Side-chain preferences of a minibinder against TnpV

The most distinctive residue of this site is a phenylalanine near the end of a target helix, its ring exposed for a binder to cover. The target is the TnpV protein from Christensenellaceae, and the binder is a helical miniprotein of 84 residues. All structures and binding outcomes described here are computed, and none comes from an experiment.

Target sequence: MSRIKINESKIGRYGRMRLVFIKEHRKDLYTELLFSGSLEDYLCELNKEVLDRIWEYTCQIAKEQGIDEELKAHDQMAWVGTMNAIKAQAEEVILNEIIRE

Starting binder: SDLEEELREIARLVNEMVENGDLSPEALERFGRAIYLFFARLRRSGYDERLARRFWRSFVRRIARGPADIVERLAEAYREALRQ

The two are predicted to dock like this:
Amino acid sequence: MSRIKINESKIGRYGRMRLVFIKEHRKDLYTELLFSGSLEDYLCELNKEVLDRIWEYTCQIAKEQGIDEELKAHDQMAWVGTMNAIKAQAEEVILNEIIRE
Amino acid sequence: SDLEEELREIARLVNEMVENGDLSPEALERFGRAIYLFFARLRRSGYDERLARRFWRSFVRRIARGPADIVERLAEAYREALRQ
């Protein structure tokens, strides 16, 4: 059981993922954040950054692939499948850049 | 000086607690008191907070080598001492 007090809903999904990662793989950063009292704020800001970066990257990839309102109107199933794949691709990139570093 | 002596006391307590796993109430109280006294004296001496933060970052990194439960308990005692 963790001895730290942190608002799990406030730090979000990616904040929780980062917390798990730094406790195991970045103990130096974890310790520094605990002693400075900055852990919750750090995780909240990181979660927001990851969400923003995933959105930006998803939009960028969709534009480069020509995914638009016309495809959605013509073949909604194909559009959903493609957008889900793009989001998963963007998420994996951003997770490796921010969460797993 | 009193500041240098207090830093040596903090270093000694940290090494003892981390190496021996000593998280007794008495050890945590001594640590918290040493932290409180160090920062109280630092403020009186006119040292700027940047110097204090640079010294303390060095200690934090040494503590990070210890088990997570010790790290968390020392961080809790540290934060508590600063509230006084």

That phenylalanine is the target's Phe35. In the starting model it is surrounded by Trp56 and Ile63 from the binder's third helix and by Ala75 and Tyr78 from its fourth. The binder's Glu72 forms a salt bridge with the target's Lys23 and a hydrogen bond with its Tyr30, while the binder's Arg73 and Glu76 face Arg3, near the target's amino terminus. All mutations are in the binder. Each mutant is made from, and compared with, the current lead, initially the starting design.

The first mutant, V71L+R73L, alters the fourth helix, where Val71 rests against the target's Thr31 and Arg73 lies beside the like-charged Arg3. The pair is predicted to weaken binding and is set aside. No reliable binding geometry emerges. Removing a positive charge near Arg3 might seem helpful, but it also removes a long side chain that touches the target, and this mutant cannot separate that from the change at position 71.

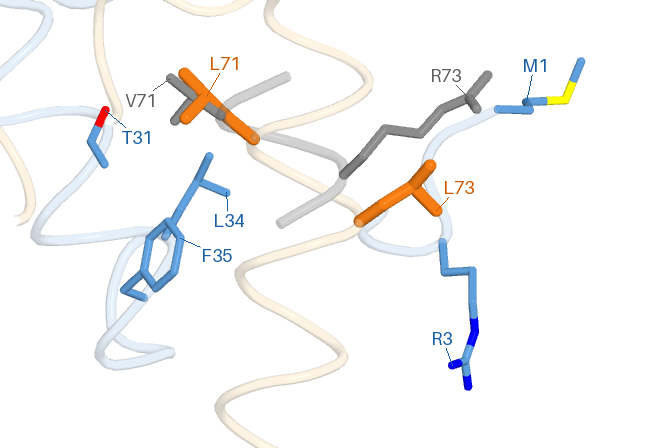
V71L+R73L, with old side chains in gray, new ones in orange and the target's Met1, Arg3, Thr31, Leu34 and Phe35 in blue. Here and below, any dashes link polar atoms that lie close in one sampled model; the text goes by what most predictions agree on, which may be fewer bonds.

V71T+Y78V replaces the same valine along with Tyr78, which lies against the target's Phe35. Predicted binding weakens sharply, and the mutant cannot be placed on the target with confidence. Threonine brings a hydroxyl into a nonpolar contact and valine lacks the reach of a tyrosine ring, so either could be responsible.

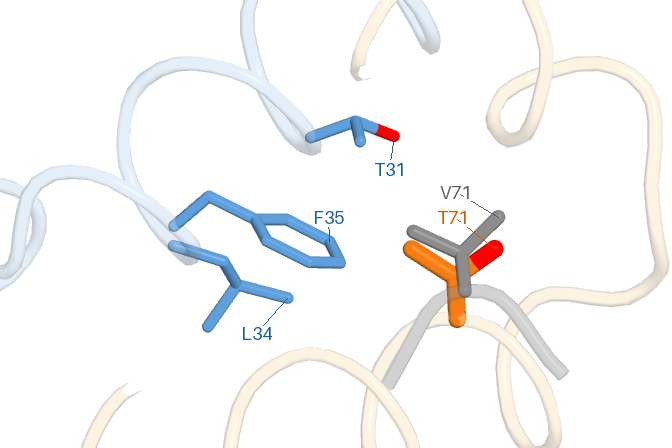
V71T near the target's Thr31, Leu34 and Phe35.

In A64S+Y78W, the ring beside Phe35 is enlarged, and a hydroxyl is added to Ala64, a third-helix residue that only grazes the target's Lys27, Asp28 and Thr31. This combination is predicted to weaken binding, leaving the starting design in place. The model again settles on no dependable arrangement. Tryptophan may fit the tyrosine's space poorly, although the serine cannot be excluded.

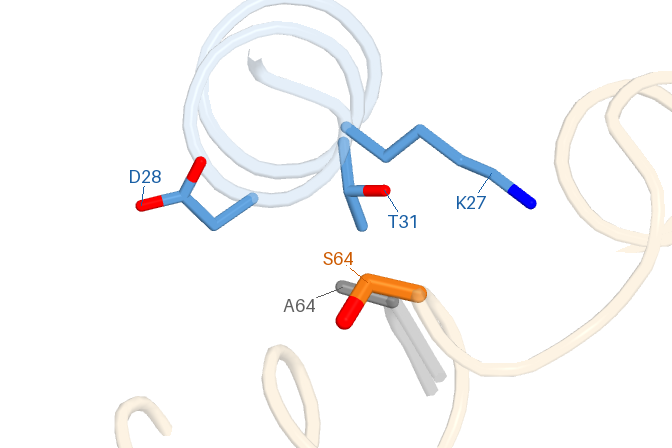
A64S with the target's Lys27, Asp28 and Thr31.

V60M+A77I changes Val60, which touches the target's Thr31 and Glu32 from the third helix, and Ala77, a fourth-helix residue with no persistent target contact. The mutant is predicted to strengthen binding and becomes the current lead. Met60 keeps Thr31 and reaches Phe35 in place of Glu32, while Ile77 remains out of contact. The gain could come from the methionine's reach or from an indirect effect of isoleucine within the binder.

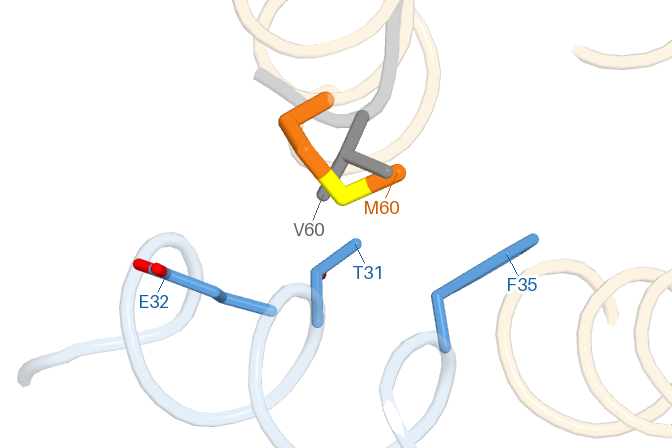
V60M beside the target's Thr31, Glu32 and Phe35.

V71L is next made alone, lengthening the side chain that meets the target's Thr31. The prediction is stronger binding, and the mutation is carried forward. Leu71 still touches Thr31, while the binder's Ile63 lets go of it. The contacts offer little explanation, though leucine favors a helix more than valine does and may fill the space better. Suspicion in the first mutant now shifts toward R73L, albeit in a different background.

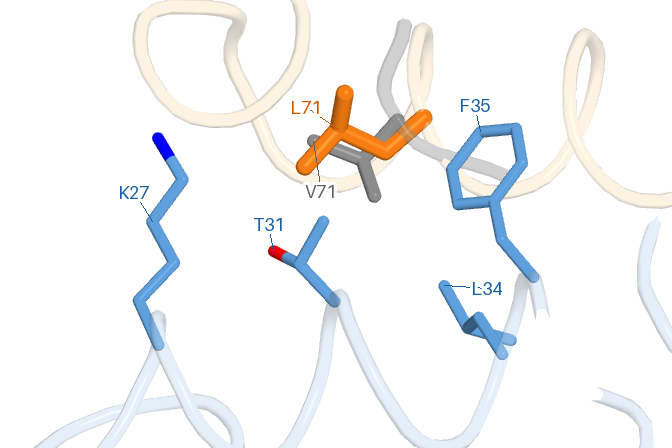
V71L among the target's Lys27, Thr31, Leu34 and Phe35.

A64R+Y78Q replaces Ala64, whose backbone now hydrogen-bonds to the target's Lys27, and Tyr78, still against Phe35. Binding is predicted to weaken greatly, so both mutations are dropped. No trustworthy complex is obtained. Arginine would put bulk and positive charge near Lys27, and glutamine would offer Phe35 a polar amide in place of a ring; either is a plausible cost.

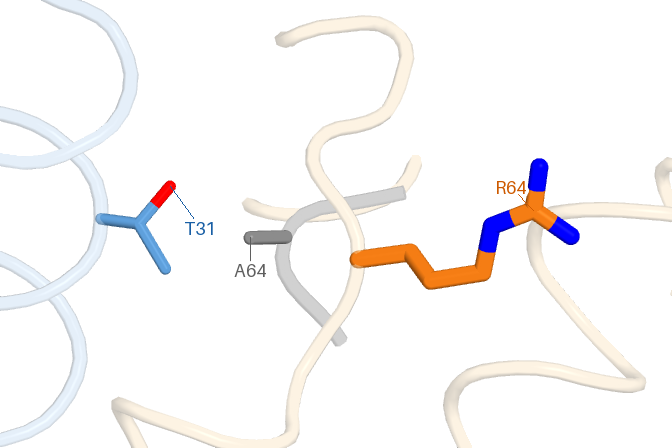
A64R next to the target's Thr31.

W56F shrinks a third-helix ring that, in the current lead, spans the target's Glu32, Phe35 and Ser36. This mutation is predicted to weaken binding severely and is not kept. With no credible placement to inspect, the cause is uncertain. The smaller ring may fit poorly among its present neighbors, which include Met60 one helical turn away.

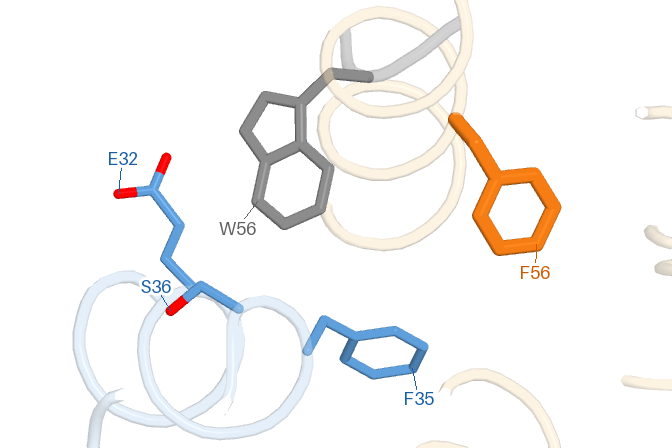
W56F with the target's Glu32, Phe35 and Ser36.

G66L+E76A alters Gly66, a loop residue whose backbone hydrogen-bonds to the target's Lys27, and Glu76, which now hydrogen-bonds to the target's Ser2. Together they are predicted to strengthen binding, and both enter the current lead. Leu66 preserves the backbone bond, and Ala76 nestles against Arg3 and Ile4. The binder's Glu72 gains a salt bridge with Arg3 and a backbone-to-backbone hydrogen bond with Ile4, and Ile63 regains Thr31. In exchange, Trp56 loses Ser36, Phe59 loses Phe35 and Leu71 loses Thr31. A small residue at 76 may let the target's amino terminus draw closer, although the loop mutation could also contribute.

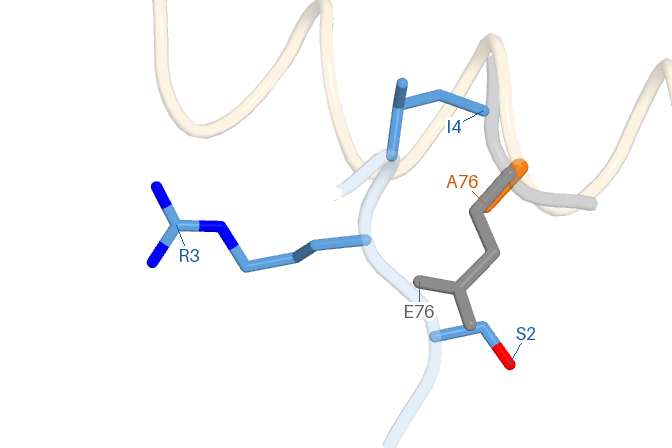
E76A beside the target's Ser2, Arg3 and Ile4.

Y78M exchanges only the tyrosine that flanks the target's Phe35. Weaker binding is predicted, and the tyrosine stays. Met78 still touches Phe35, and the binder's Phe59 returns to that ring. The neighboring Arg79, however, shifts toward the target's Ile4, giving up its contact with Gly37 and its hydrogen bonds to the backbone of Phe35 and Ser36. Tyrosine therefore seems to help organize this end of the interface in a way a flexible chain does not.

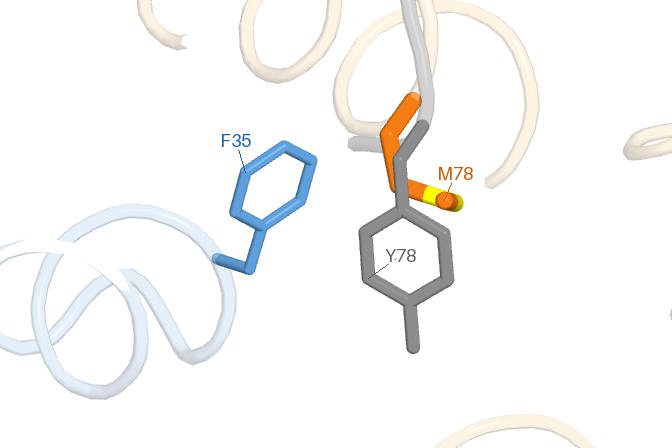
Y78M against the target's Phe35.

A64D puts an acid at the alanine whose backbone bonds to the target's Lys27. Predicted binding is essentially unchanged, and the current lead keeps alanine. Asp64 lies against Asp28 and Thr31 in place of the Lys27 bond, and the binder's Phe59 picks up Phe35. These gains and losses may simply cancel.

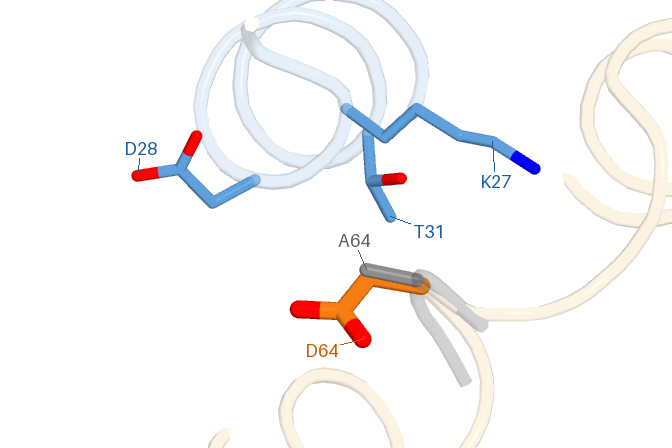
A64D near the target's Lys27, Asp28 and Thr31.

R73L, now on its own, replaces the arginine lying along the target's Arg3. It is predicted to weaken binding and is rejected. Leu73 makes no lasting target contact, the binder's Glu72 loses its backbone bond to Ile4, and Leu74 slips off Phe35. Despite the like charges, the long arginine side chain probably helps hold the target's amino-terminal segment in position.

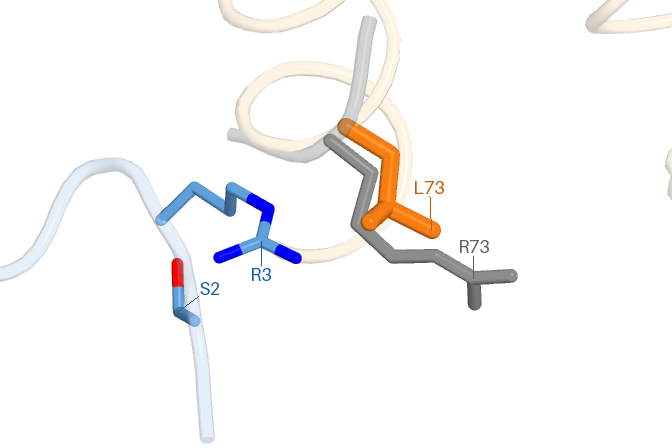
R73L with the target's Ser2 and Arg3.

M60F+R79K changes Met60, now against the target's Thr31 and Glu32, and Arg79, which covers Ser36 and Gly37 and hydrogen-bonds to the backbone of Phe35 and Ser36. The mutant is predicted to weaken binding substantially and goes no further. Phe60 touches only Phe35, and Lys79 merely brushes Ile4. Lysine keeps the charge but lacks the broad guanidinium group that can bridge neighboring backbone carbonyls. Since both positions lose contacts, the blame cannot be divided.

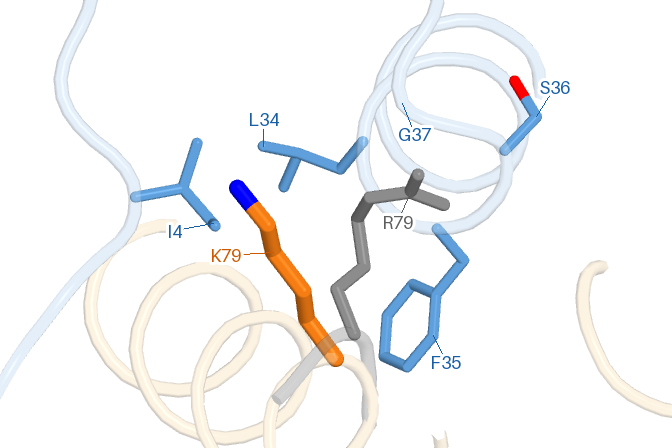
R79K with the target's Ile4, Leu34, Phe35, Ser36 and Gly37.

E72I+L74D acts on the middle of the fourth helix. Glu72 forms salt bridges with the target's Arg3 and Lys23, hydrogen-bonds to Tyr30 and the Ile4 backbone, and touches Leu34; Leu74 rests on Phe35. A large weakening of binding is predicted, and neither mutation is retained. The model finds no convincing complex. Both changes look chemically mismatched, since isoleucine cannot pair with basic residues and aspartate brings a charge to an aromatic surface.

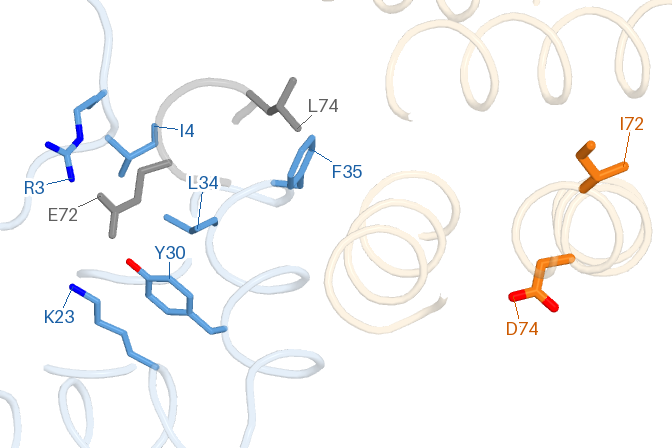
E72I+L74D, overlaid on the earlier design's pose, with the target's Arg3, Ile4, Lys23, Tyr30, Leu34 and Phe35.

W56L+D69Y replaces Trp56, which by now touches only the target's Phe35, and Asp69, a fourth-helix residue just within reach of Arg3. The prediction shows no appreciable change in binding, so the current lead stands. Neither new side chain holds a target contact, and the binder's Leu74 loses Phe35. The contacts do not explain this tolerance, though the tryptophan may be contributing little in this background.

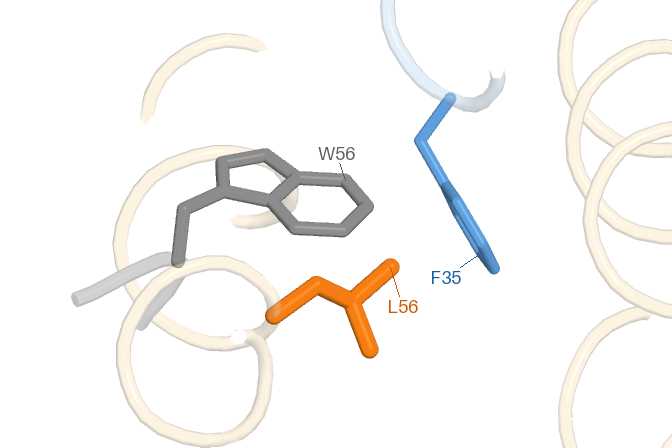
W56L near the target's Phe35.

R79N shortens the side chain that bonds to the backbone of the target's Phe35 and Ser36. Binding is predicted to weaken, and arginine is retained. Asn79 finds a hydrogen bond to the backbone of Leu34 but no longer reaches Ser36 or Gly37. Together with the lysine variant, this suggests that capping the end of the target helix takes both the length and the hydrogen-bond donors of arginine.

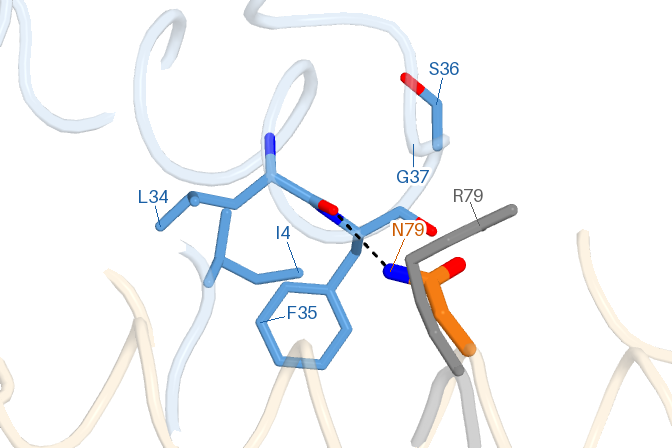
R79N with the target's Ile4, Leu34, Phe35, Ser36 and Gly37.

W56F+M60V revisits Trp56, on the target's Phe35, and restores valine in place of Met60, on Thr31 and Glu32. The pair is predicted to strengthen binding and becomes the current lead. Phe56 spans Glu32, Phe35 and Ser36, and Val60 keeps the methionine's partners. The binder's Phe59 returns to Phe35 and Leu71 engages both Thr31 and Phe35, although Ile63 leaves Thr31. Because W56F fares so badly earlier, its effect appears to depend on context: a compact valine may let the ring settle, but the intervening G66L+E76A could matter too.

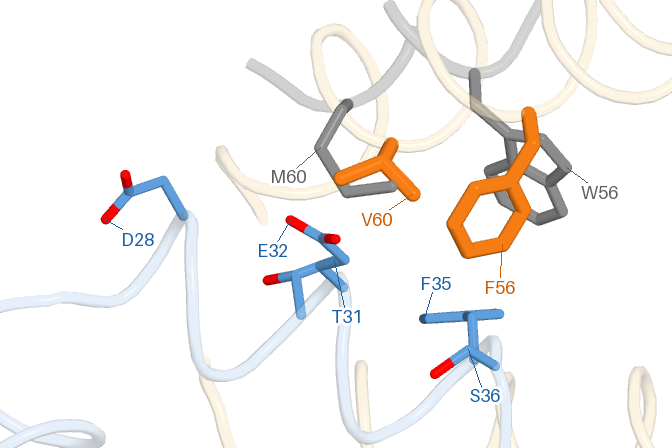
W56F+M60V with the target's Asp28, Thr31, Glu32, Phe35 and Ser36.

F56I+L71W changes Phe56, across the target's Glu32, Phe35 and Ser36, and Leu71, against Thr31 and Phe35. Here the prediction is far weaker binding, and the mutant is discarded. Its position on the target is unresolved. Tryptophan may crowd a space that suits leucine, and isoleucine lacks the flat face of the ring it replaces; the effects cannot be separated.

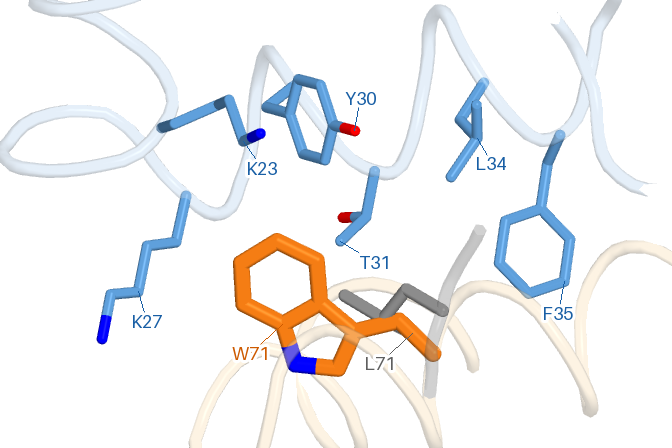
L71W amid the target's Lys23, Lys27, Tyr30, Thr31, Leu34 and Phe35.

L66M alters the loop residue whose backbone bonds to the target's Lys27. It leaves predicted binding about where it was, and leucine is kept. Met66 makes the same hydrogen bond, as glycine did, consistent with a contact that depends little on the side chain.

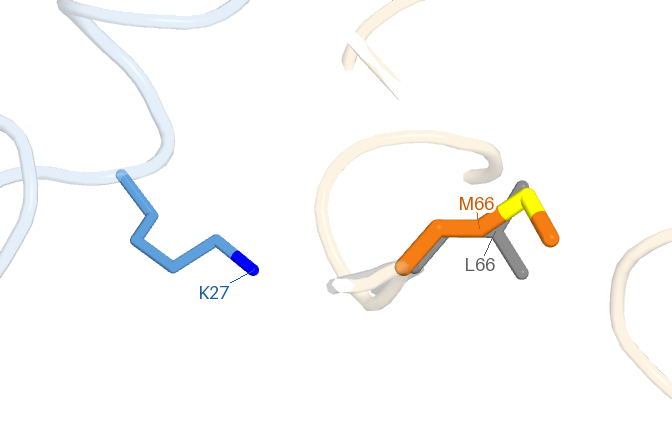
L66M beside the target's Lys27.

The best design overall is the lead established by W56F+M60V, which differs from the start by W56F+G66L+V71L+E76A+A77I. Its interface is modelled with confidence, and it is predicted to bind far more strongly than the starting design.

Final binder: SDLEEELREIARLVNEMVENGDLSPEALERFGRAIYLFFARLRRSGYDERLARRFFRSFVRRIARLPADILERLAAIYREALRQ

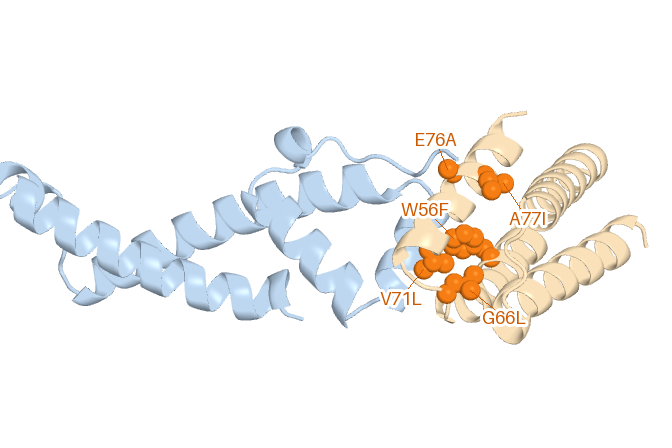
The final complex, with the target in pale blue, the binder in pale orange and the side chains that differ from the start as orange spheres.

The predictions favor a binder that encloses the target's Phe35 in nonpolar side chains, supplied here by Phe56, Phe59, Ile63, Leu71, Leu74, Ala75 and Tyr78. Fit appears to matter more than bulk. Tyrosine is preferred at 78 over every alternative tried, though only methionine is tested alone. Leucine is preferred to valine at 71, over the target's Thr31, and phenylalanine at 56 is favored only in the later background, with valine at 60.

Around this core, the models favor glutamate at 72 to meet the target's Arg3, Lys23 and Tyr30, arginine at 73 to lie along Arg3, and arginine at 79 to bond to the backbone of Phe35 and Ser36. A small alanine at 76 suits Arg3 and Ile4, though its benefit is seen only together with Leu66. Positions 64 and 66 meet Lys27 through their backbones and tolerate some substitution. The predictions argue against shortening either arginine and, less firmly because the mutations come in pairs, against removing the acid at 72, placing tryptophan at 71 or 78, or bringing polar or charged side chains against Phe35.